# Designing a minibinder for an OmpH family protein

The target is an OmpH family outer membrane protein from Cryomorphaceae.

Target sequence: MKRIILLAVLTIGVMTQSMAQKFGHANFEEIVSLLPERAAAEKEVQDLQKKLEARLNSMVEAYQTKTADFQSDTTLTSGMRTSLRNEIADMEKRIQEFQQTAYTEIENKQNELMSKMIDKVRAAAVEVGKADSYTYIFDASNGSLLYAGGEDVTPKIKTKLGI

Starting binder: MSKRFKSFFKKSRFESLLAKYLAKIAELKKKLKESDDDDDGKEILERQLKFFENLYEFLQALLLPQ

Co-folded model of the target and the binder:
């Protein structure tokens, strides 16, 4: 009688202890910064910057030549001066617009490449979470965690990514 | 998310453009100081100065902390 009751109490006690949740956290920014794609992404951005800056410099040089010709030409009529002032103004407007759109294009390229790298790290974190039965894996690198309890899974995610 | 990683990409190419624009601004200011008030050449120099100041201000804003 007493031995059966003890076994029943032990069995019930074991069954009630299976409810613990597993939480992880990772240094997301560190993992993204270590991706091998970083070097290729940096090169893509630098190549775009180089191309856009070369165009900008060419446009500015043409502008400087036009303004120097206007300033040095003693044969210009009033009508020719008016035409040249309009050309100079149009060049200035095109150059200012190009500089602004060029930096928007660079920013868009950076965001595109970064989004791809972020998605890759996110996918690896999901795989770790499922494989090791984490309920949540929190980002520990954005300042939102006041206390990083649970497991640092940064090494597990890096291993999944081969880094 | 993209804002968190702005320092991820290098910025060094724009500093050479800033130096170019500053040098041109200084040159134009000197030419304007030496120019007559009623000269058509002065109008173009003033226009050039404003133009390079606008280009410079745009790049400088990109390099400063946001």

All structures and effects here are computed predictions about the binding interface, not measurements.

## Step 1: K24E, R47Y, L62I

In the binder, Lys24 grazes target Gln64, Arg47 lies against target Ala89 and forms a salt bridge with Glu92, and Leu62 rests on target Tyr103. What does replacing them do?

Prediction: Affinity is about the same, so the starting binder remains the parent sequence, on which the next step builds. Glu24 and Tyr47 hydrogen-bond to target Gln64 and Glu92 respectively, perhaps offsetting the lost bridge, while Ile62 keeps the tyrosine contact.

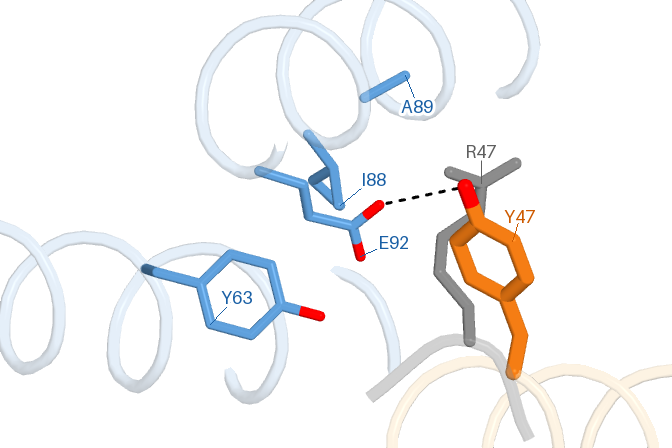
R47Y near target Tyr63, Ile88, Ala89 and Glu92, with the old side chain gray, the new one orange and the target blue. Each close-up shows one of several predicted models, with close polar atoms joined by dashes; the text goes by what most predictions agree on, which may be fewer bonds.

## Step 2: K11T

Binder Lys11 has no lasting contact with the target. Does threonine make a difference?

Prediction: Computed affinity hardly moves, and the parent sequence stays. Thr11 makes no lasting contact either.

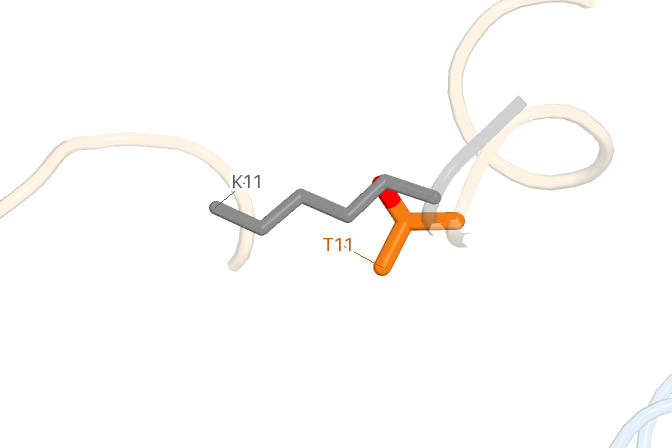
K11T, with no target residue close enough to draw.

## Step 3: R13A, F52W, L59V

Binder Arg13 touches target Gln49 and pairs with Glu53. Binder Phe52 sits against target Val60, Tyr63 and Gln64, and binder Leu59 against target Gln99. How do two smaller side chains and a larger ring fare?

Prediction: Predicted affinity is lower, and the replacements are dropped. Ala13 loses the salt bridge and Val59 loses its contact, while Trp52 keeps the same neighbours. The shortened side chains may be responsible, but none is tested alone.

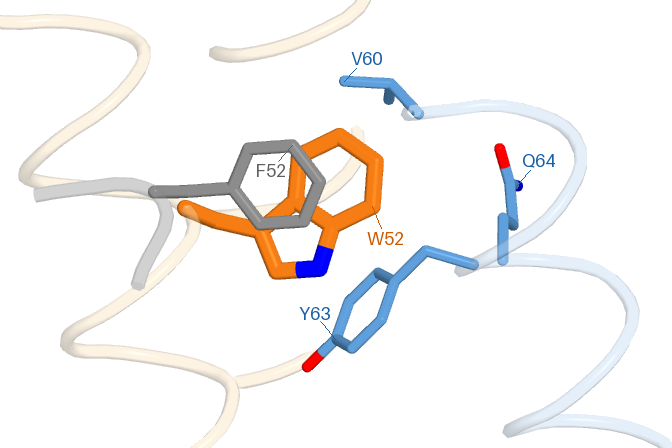
F52W beside target Val60, Tyr63 and Gln64.

## Step 4: Q48A

Binder Gln48 leans on target Tyr63 and Thr67, hydrogen-bonding to the latter. What happens with only a methyl group there?

Prediction: Modelled affinity is essentially unchanged, so Gln48 stays. Ala48 touches only target Tyr63. The hydrogen bond seems dispensable, though new contacts elsewhere may compensate.

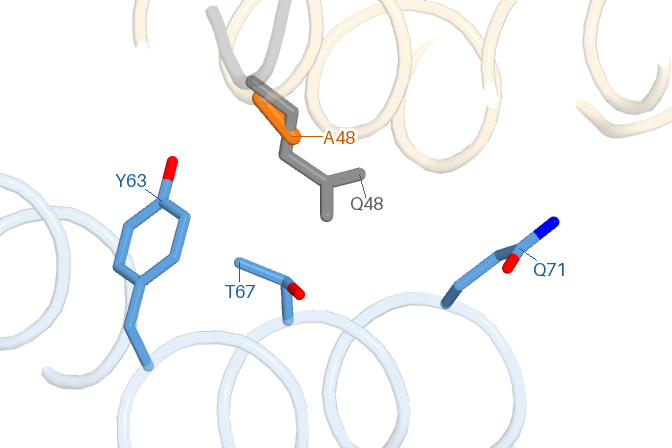
Q48A near target Tyr63, Thr67 and Gln71.

## Step 5: L17K, L45M, F52L

Binder Leu17 touches target Glu53, binder Leu45 brushes target Gln71, and binder Phe52 covers target Val60, Tyr63 and Gln64. What follows from replacing all three?

Prediction: The variant has lower predicted affinity and is set aside. Lys17 touches target Glu53 without forming a salt bridge, and Met45 remains marginal. Leu52 only skims target Val60 and Gln64, so losing the ring's broad surface is a plausible cause, though not an isolated one.

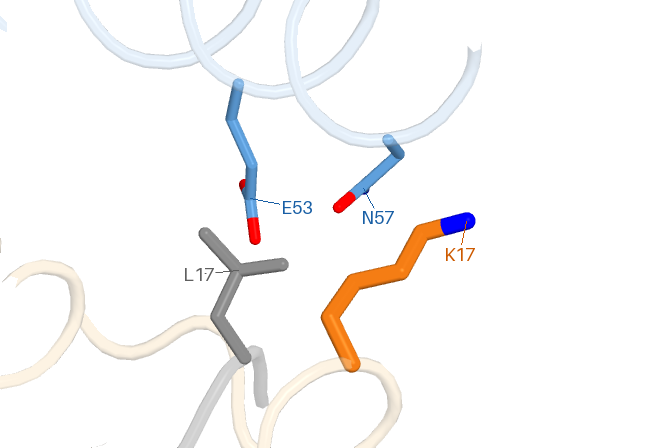
L17K near target Glu53 and Asn57, with the old binder overlaid on the new pose.

## Step 6: M1I

Binder Met1 rests on target Ile118. How does a branched side chain compare?

Prediction: The two are level in computed affinity, and Met1 remains. Ile1 makes the same contact, so either hydrophobic shape appears to serve.

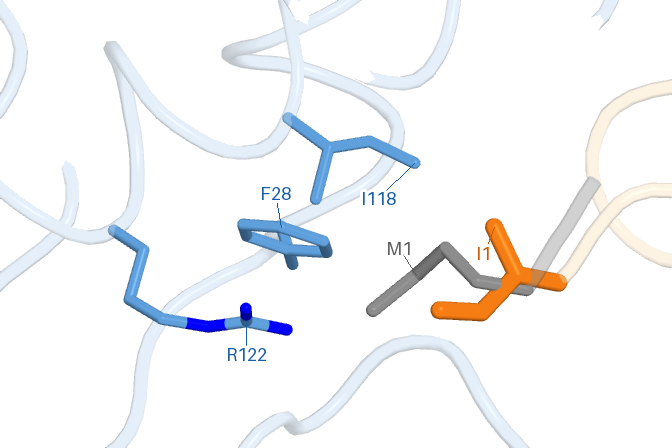
M1I near target Phe28, Ile118 and Arg122.

## Step 7: L62K

Binder Leu62 lies against target Tyr103. What does a positive charge do here?

Prediction: Predicted affinity is higher, and this variant becomes the parent sequence. Lys62 still lies against the tyrosine and adds a hydrogen bond with it through the backbone. Lysine's long hydrocarbon stem probably preserves the packing while its charged tip can stay in water.

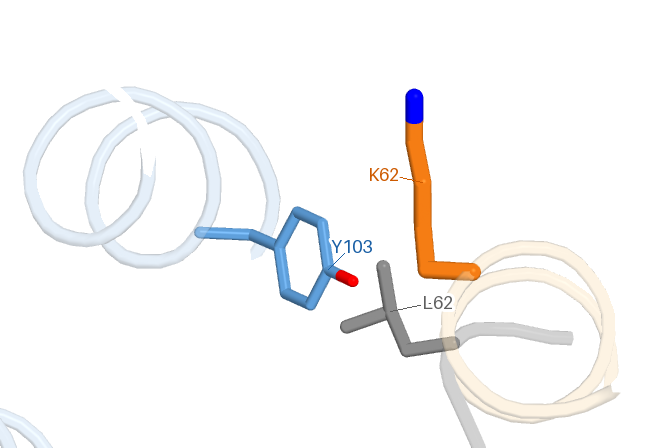
L62K beside target Tyr103.

## Step 8: F9Y, F14L, F58I

Binder Phe9 contacts target Ala41, Glu42, Val45 and Gln110. Binder Phe14 touches target Ile106, and binder Phe58 spans target Gln99, Gln100 and Tyr103. What comes of exchanging these rings?

Prediction: The result is higher predicted affinity, and all three replacements join the parent sequence. Tyr9 moves to target Ile106 and makes a backbone hydrogen bond with Gln110. Leu14 meets target Tyr103, and Ile58 retains only Gln100. Binder Phe8 takes over target Ala41, Glu42 and Val45. This rearranged loop may fit better, but no single replacement can be credited.

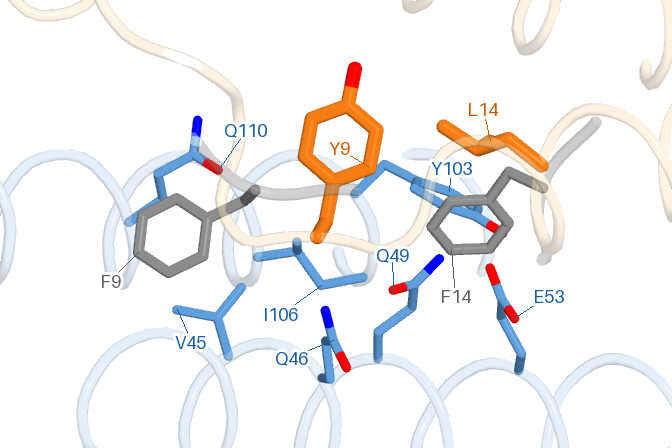
F9Y and F14L near target Val45, Tyr103, Ile106 and Gln110, with the old binder overlaid on the new pose.

## Step 9: F52Y

Binder Phe52 still covers target Val60, Tyr63 and Gln64. Does adding a hydroxyl matter?

Prediction: Expected affinity holds steady, and Phe52 is kept. Tyr52 packs against target Val60 and Tyr63 and hydrogen-bonds to Gln64. That bond may merely replace one with water.

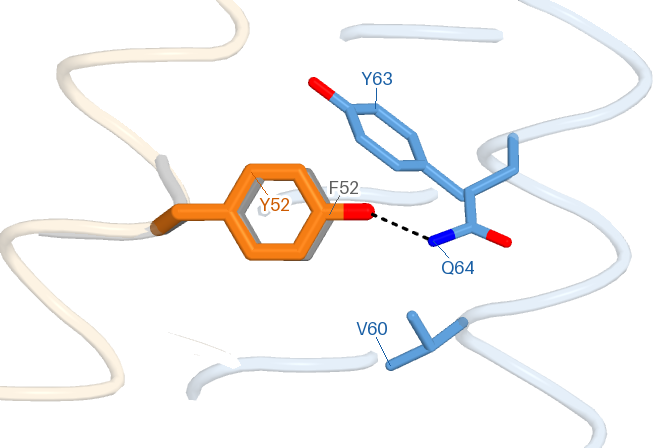
F52Y beside target Val60, Tyr63 and Gln64.

## Step 10: D40E

Binder Asp40 forms salt bridges with target Arg81 and Arg85. What does a longer acid change?

Prediction: Very little changes in modelled affinity, so Asp40 stays. Glu40 keeps both bridges, suggesting that the flexible arginines accommodate either length.

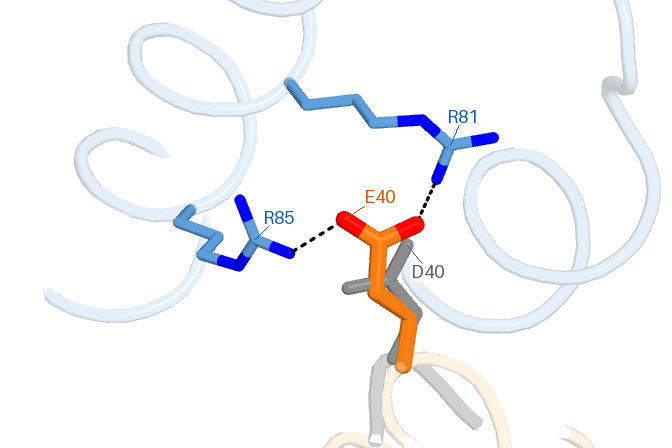
D40E facing target Arg81 and Arg85.

## Step 11: M1F, E43Q, I58T

Binder Met1 now touches target Phe28 and Ile118, binder Glu43 pairs with target Arg85, and binder Ile58 rests on target Gln100. How do a ring, an amide and a hydroxyl compare?

Prediction: Computed affinity is similar, and the parent sequence stands. Phe1 keeps only target Ile118, Gln43 loses its contact, and Thr58 hydrogen-bonds to target Gln99. The Glu43 bridge may be expendable because binder Asp40 also engages that arginine.

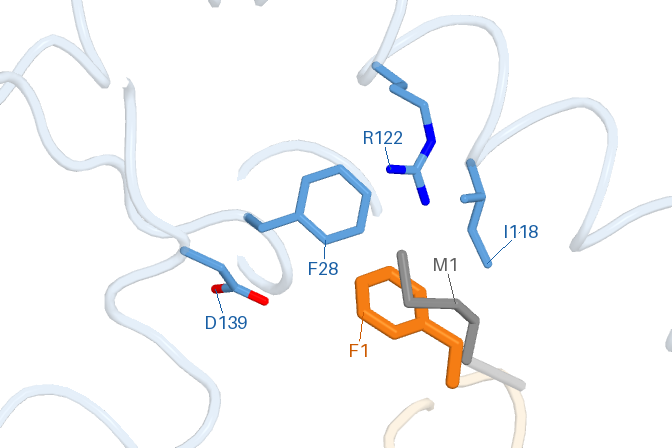
M1F near target Phe28, Ile118, Arg122 and Asp139.

## Step 12: Q48K

Binder Gln48 retains its packing on target Tyr63 and Thr67 and its hydrogen bond to Thr67. What does lysine bring?

Prediction: There is no clear shift in predicted affinity, and Gln48 remains. Lys48 preserves those contacts and adds a hydrogen bond to target Gln64, while binder Phe52 loses target Tyr63. Given the alanine result, position 48 looks tolerant.

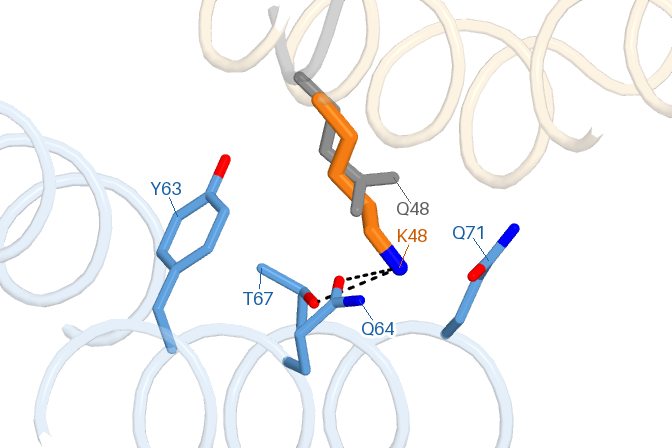
Q48K near target Tyr63, Gln64, Thr67 and Gln71.

## Step 13: P65L

Binder Pro65, near the chain's end, makes no persistent target contact. Does leucine alter anything?

Prediction: Modelled affinity stays put, as does the parent sequence. Leu65 also finds no steady partner.

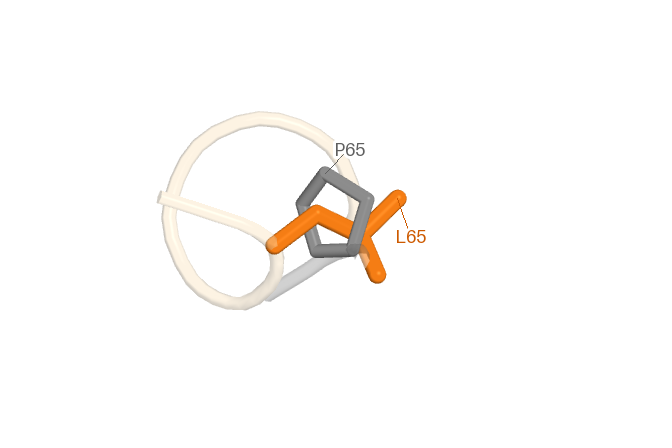
P65L, with no target residue near enough to show.

## Step 14: K10R, I44L, N54F

Binder Lys10 touches target Gln46 and has a backbone hydrogen bond with Gln49. Binder Ile44 meets target Phe70, and binder Asn54 grazes target Gln96. What is the combined effect?

Prediction: Expected affinity is comparable, and nothing is carried forward. Arg10 adds a hydrogen bond to target Gln46, Leu44 extends to target Gln71 and Ile88, and Phe54 settles on target Gln96. Losses elsewhere, including binder Tyr21's hydrogen bond to target Gln99, may cancel these gains.

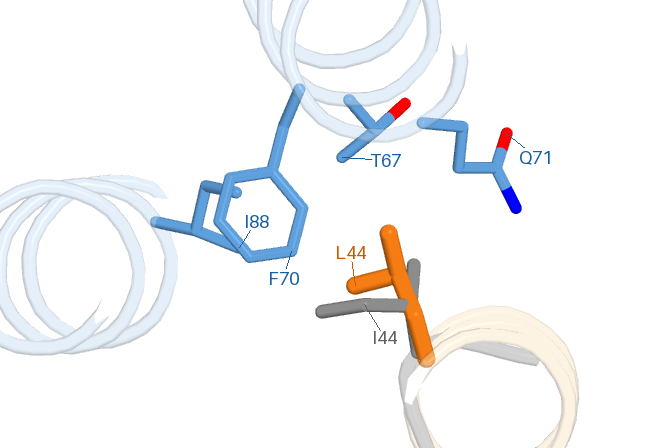
I44L among target Thr67, Phe70, Gln71 and Ile88.

## Step 15: S7G, Y9F, Q48A

Binder Ser7 brushes target Gln110, binder Tyr9 engages target Ile106 and Gln110, and binder Gln48 contacts target Tyr63 and Thr67. What happens when each loses its polar group?

Prediction: The parent sequence is kept, as computed affinity is much the same. Gly7 skims target Arg38, and Ala48 keeps only target Tyr63. Phe9 returns to target Ala41, Glu42, Val45 and Gln110, suggesting that the loop has alternative arrangements of similar merit.

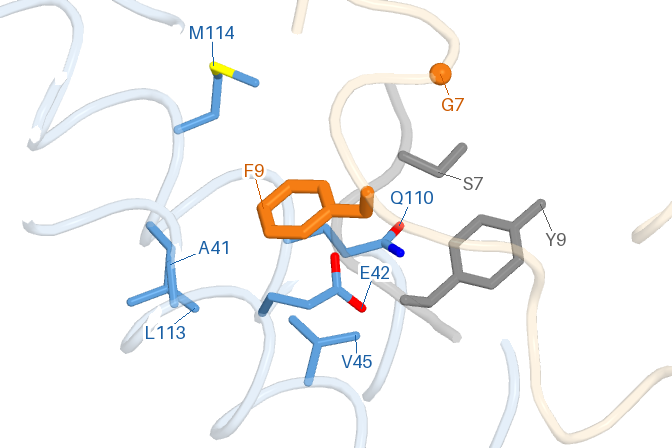
Y9F and S7G near target Ala41, Glu42, Val45 and Gln110, with the old binder overlaid on the new pose.

## Step 16: Y9F, Y21F, N54S

Binder Tyr9 contacts target Ile106 and Gln110, binder Tyr21 hydrogen-bonds to target Gln99, and binder Asn54 lies at the edge of target Gln96. How does removing both hydroxyls and shortening the asparagine turn out?

Prediction: Predicted affinity is again about even, leaving the parent sequence in place. Phe9 resumes its original contacts, Phe21 loses the hydrogen bond, and Ser54 gains one with target Gln96. Steps 15 and 16 both suggest that Tyr9 is not essential to the gain in step 8.

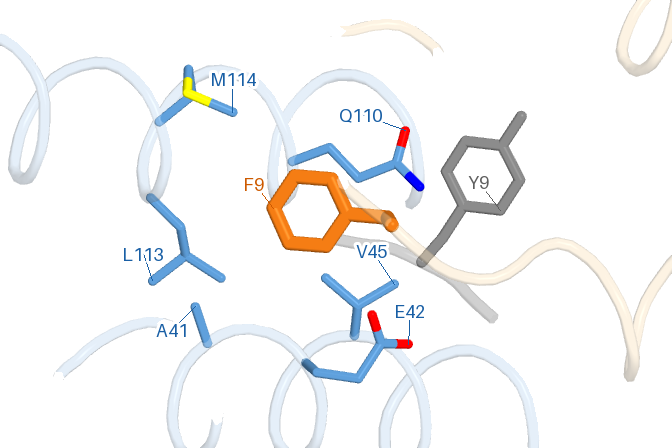
Y9F near target Ala41, Glu42, Val45 and Gln110, with the old binder overlaid on the new pose.

## What the target wants

The best design comes from step 8 and carries F9Y, F14L, F58I and L62K. Its predicted affinity is higher than the starting binder's, and its interface is modelled with confidence.

Final binder: MSKRFKSFYKKSRLESLLAKYLAKIAELKKKLKESDDDDDGKEILERQLKFFENLYEILQAKLLPQ

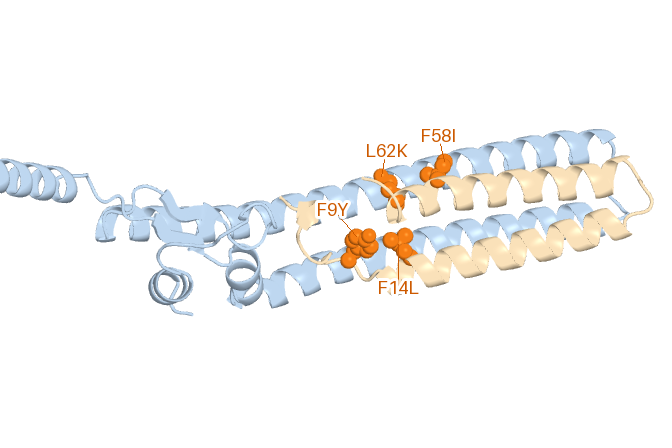
The final complex, with the target pale blue, the binder pale orange and the changed side chains as orange spheres.

The predictions favor hydrophobic packing from the binder's opening loop and second helix. In the loop, Phe5 covers target Phe28, Val32, Met114 and Ile118, while Phe8 reaches target Ala41, Val45 and Met117. In the helix, Phe51 and Leu55 meet target Ile95 and Gln96. These four binder residues are never replaced, so their importance is inferred from contacts. Position 52 suits phenylalanine or tyrosine against target Val60 and Tyr63, and position 9 appears to accept either ring.

Around target Tyr103, the predictions favor Lys62, the only replacement to raise predicted affinity on its own. In the final model it also forms a salt bridge with target Glu107. Leu14 and Ile58 are favored only as part of a group. Complementary charges line the rest of the interface: binder Arg4 meets target Glu29 and Asp139, binder Arg47 meets target Glu92, and an acid at binder position 40 meets target Arg81 and Arg85.

The combinations to avoid are R13A with F52W and L59V, and L17K with L45M and F52L. Both have lower predicted affinity and both alter position 52, though neither isolates a cause. The replacements tried at binder positions 1, 11, 48 and 65 offer no predicted gain, and an extra hydrogen bond is no guarantee of one.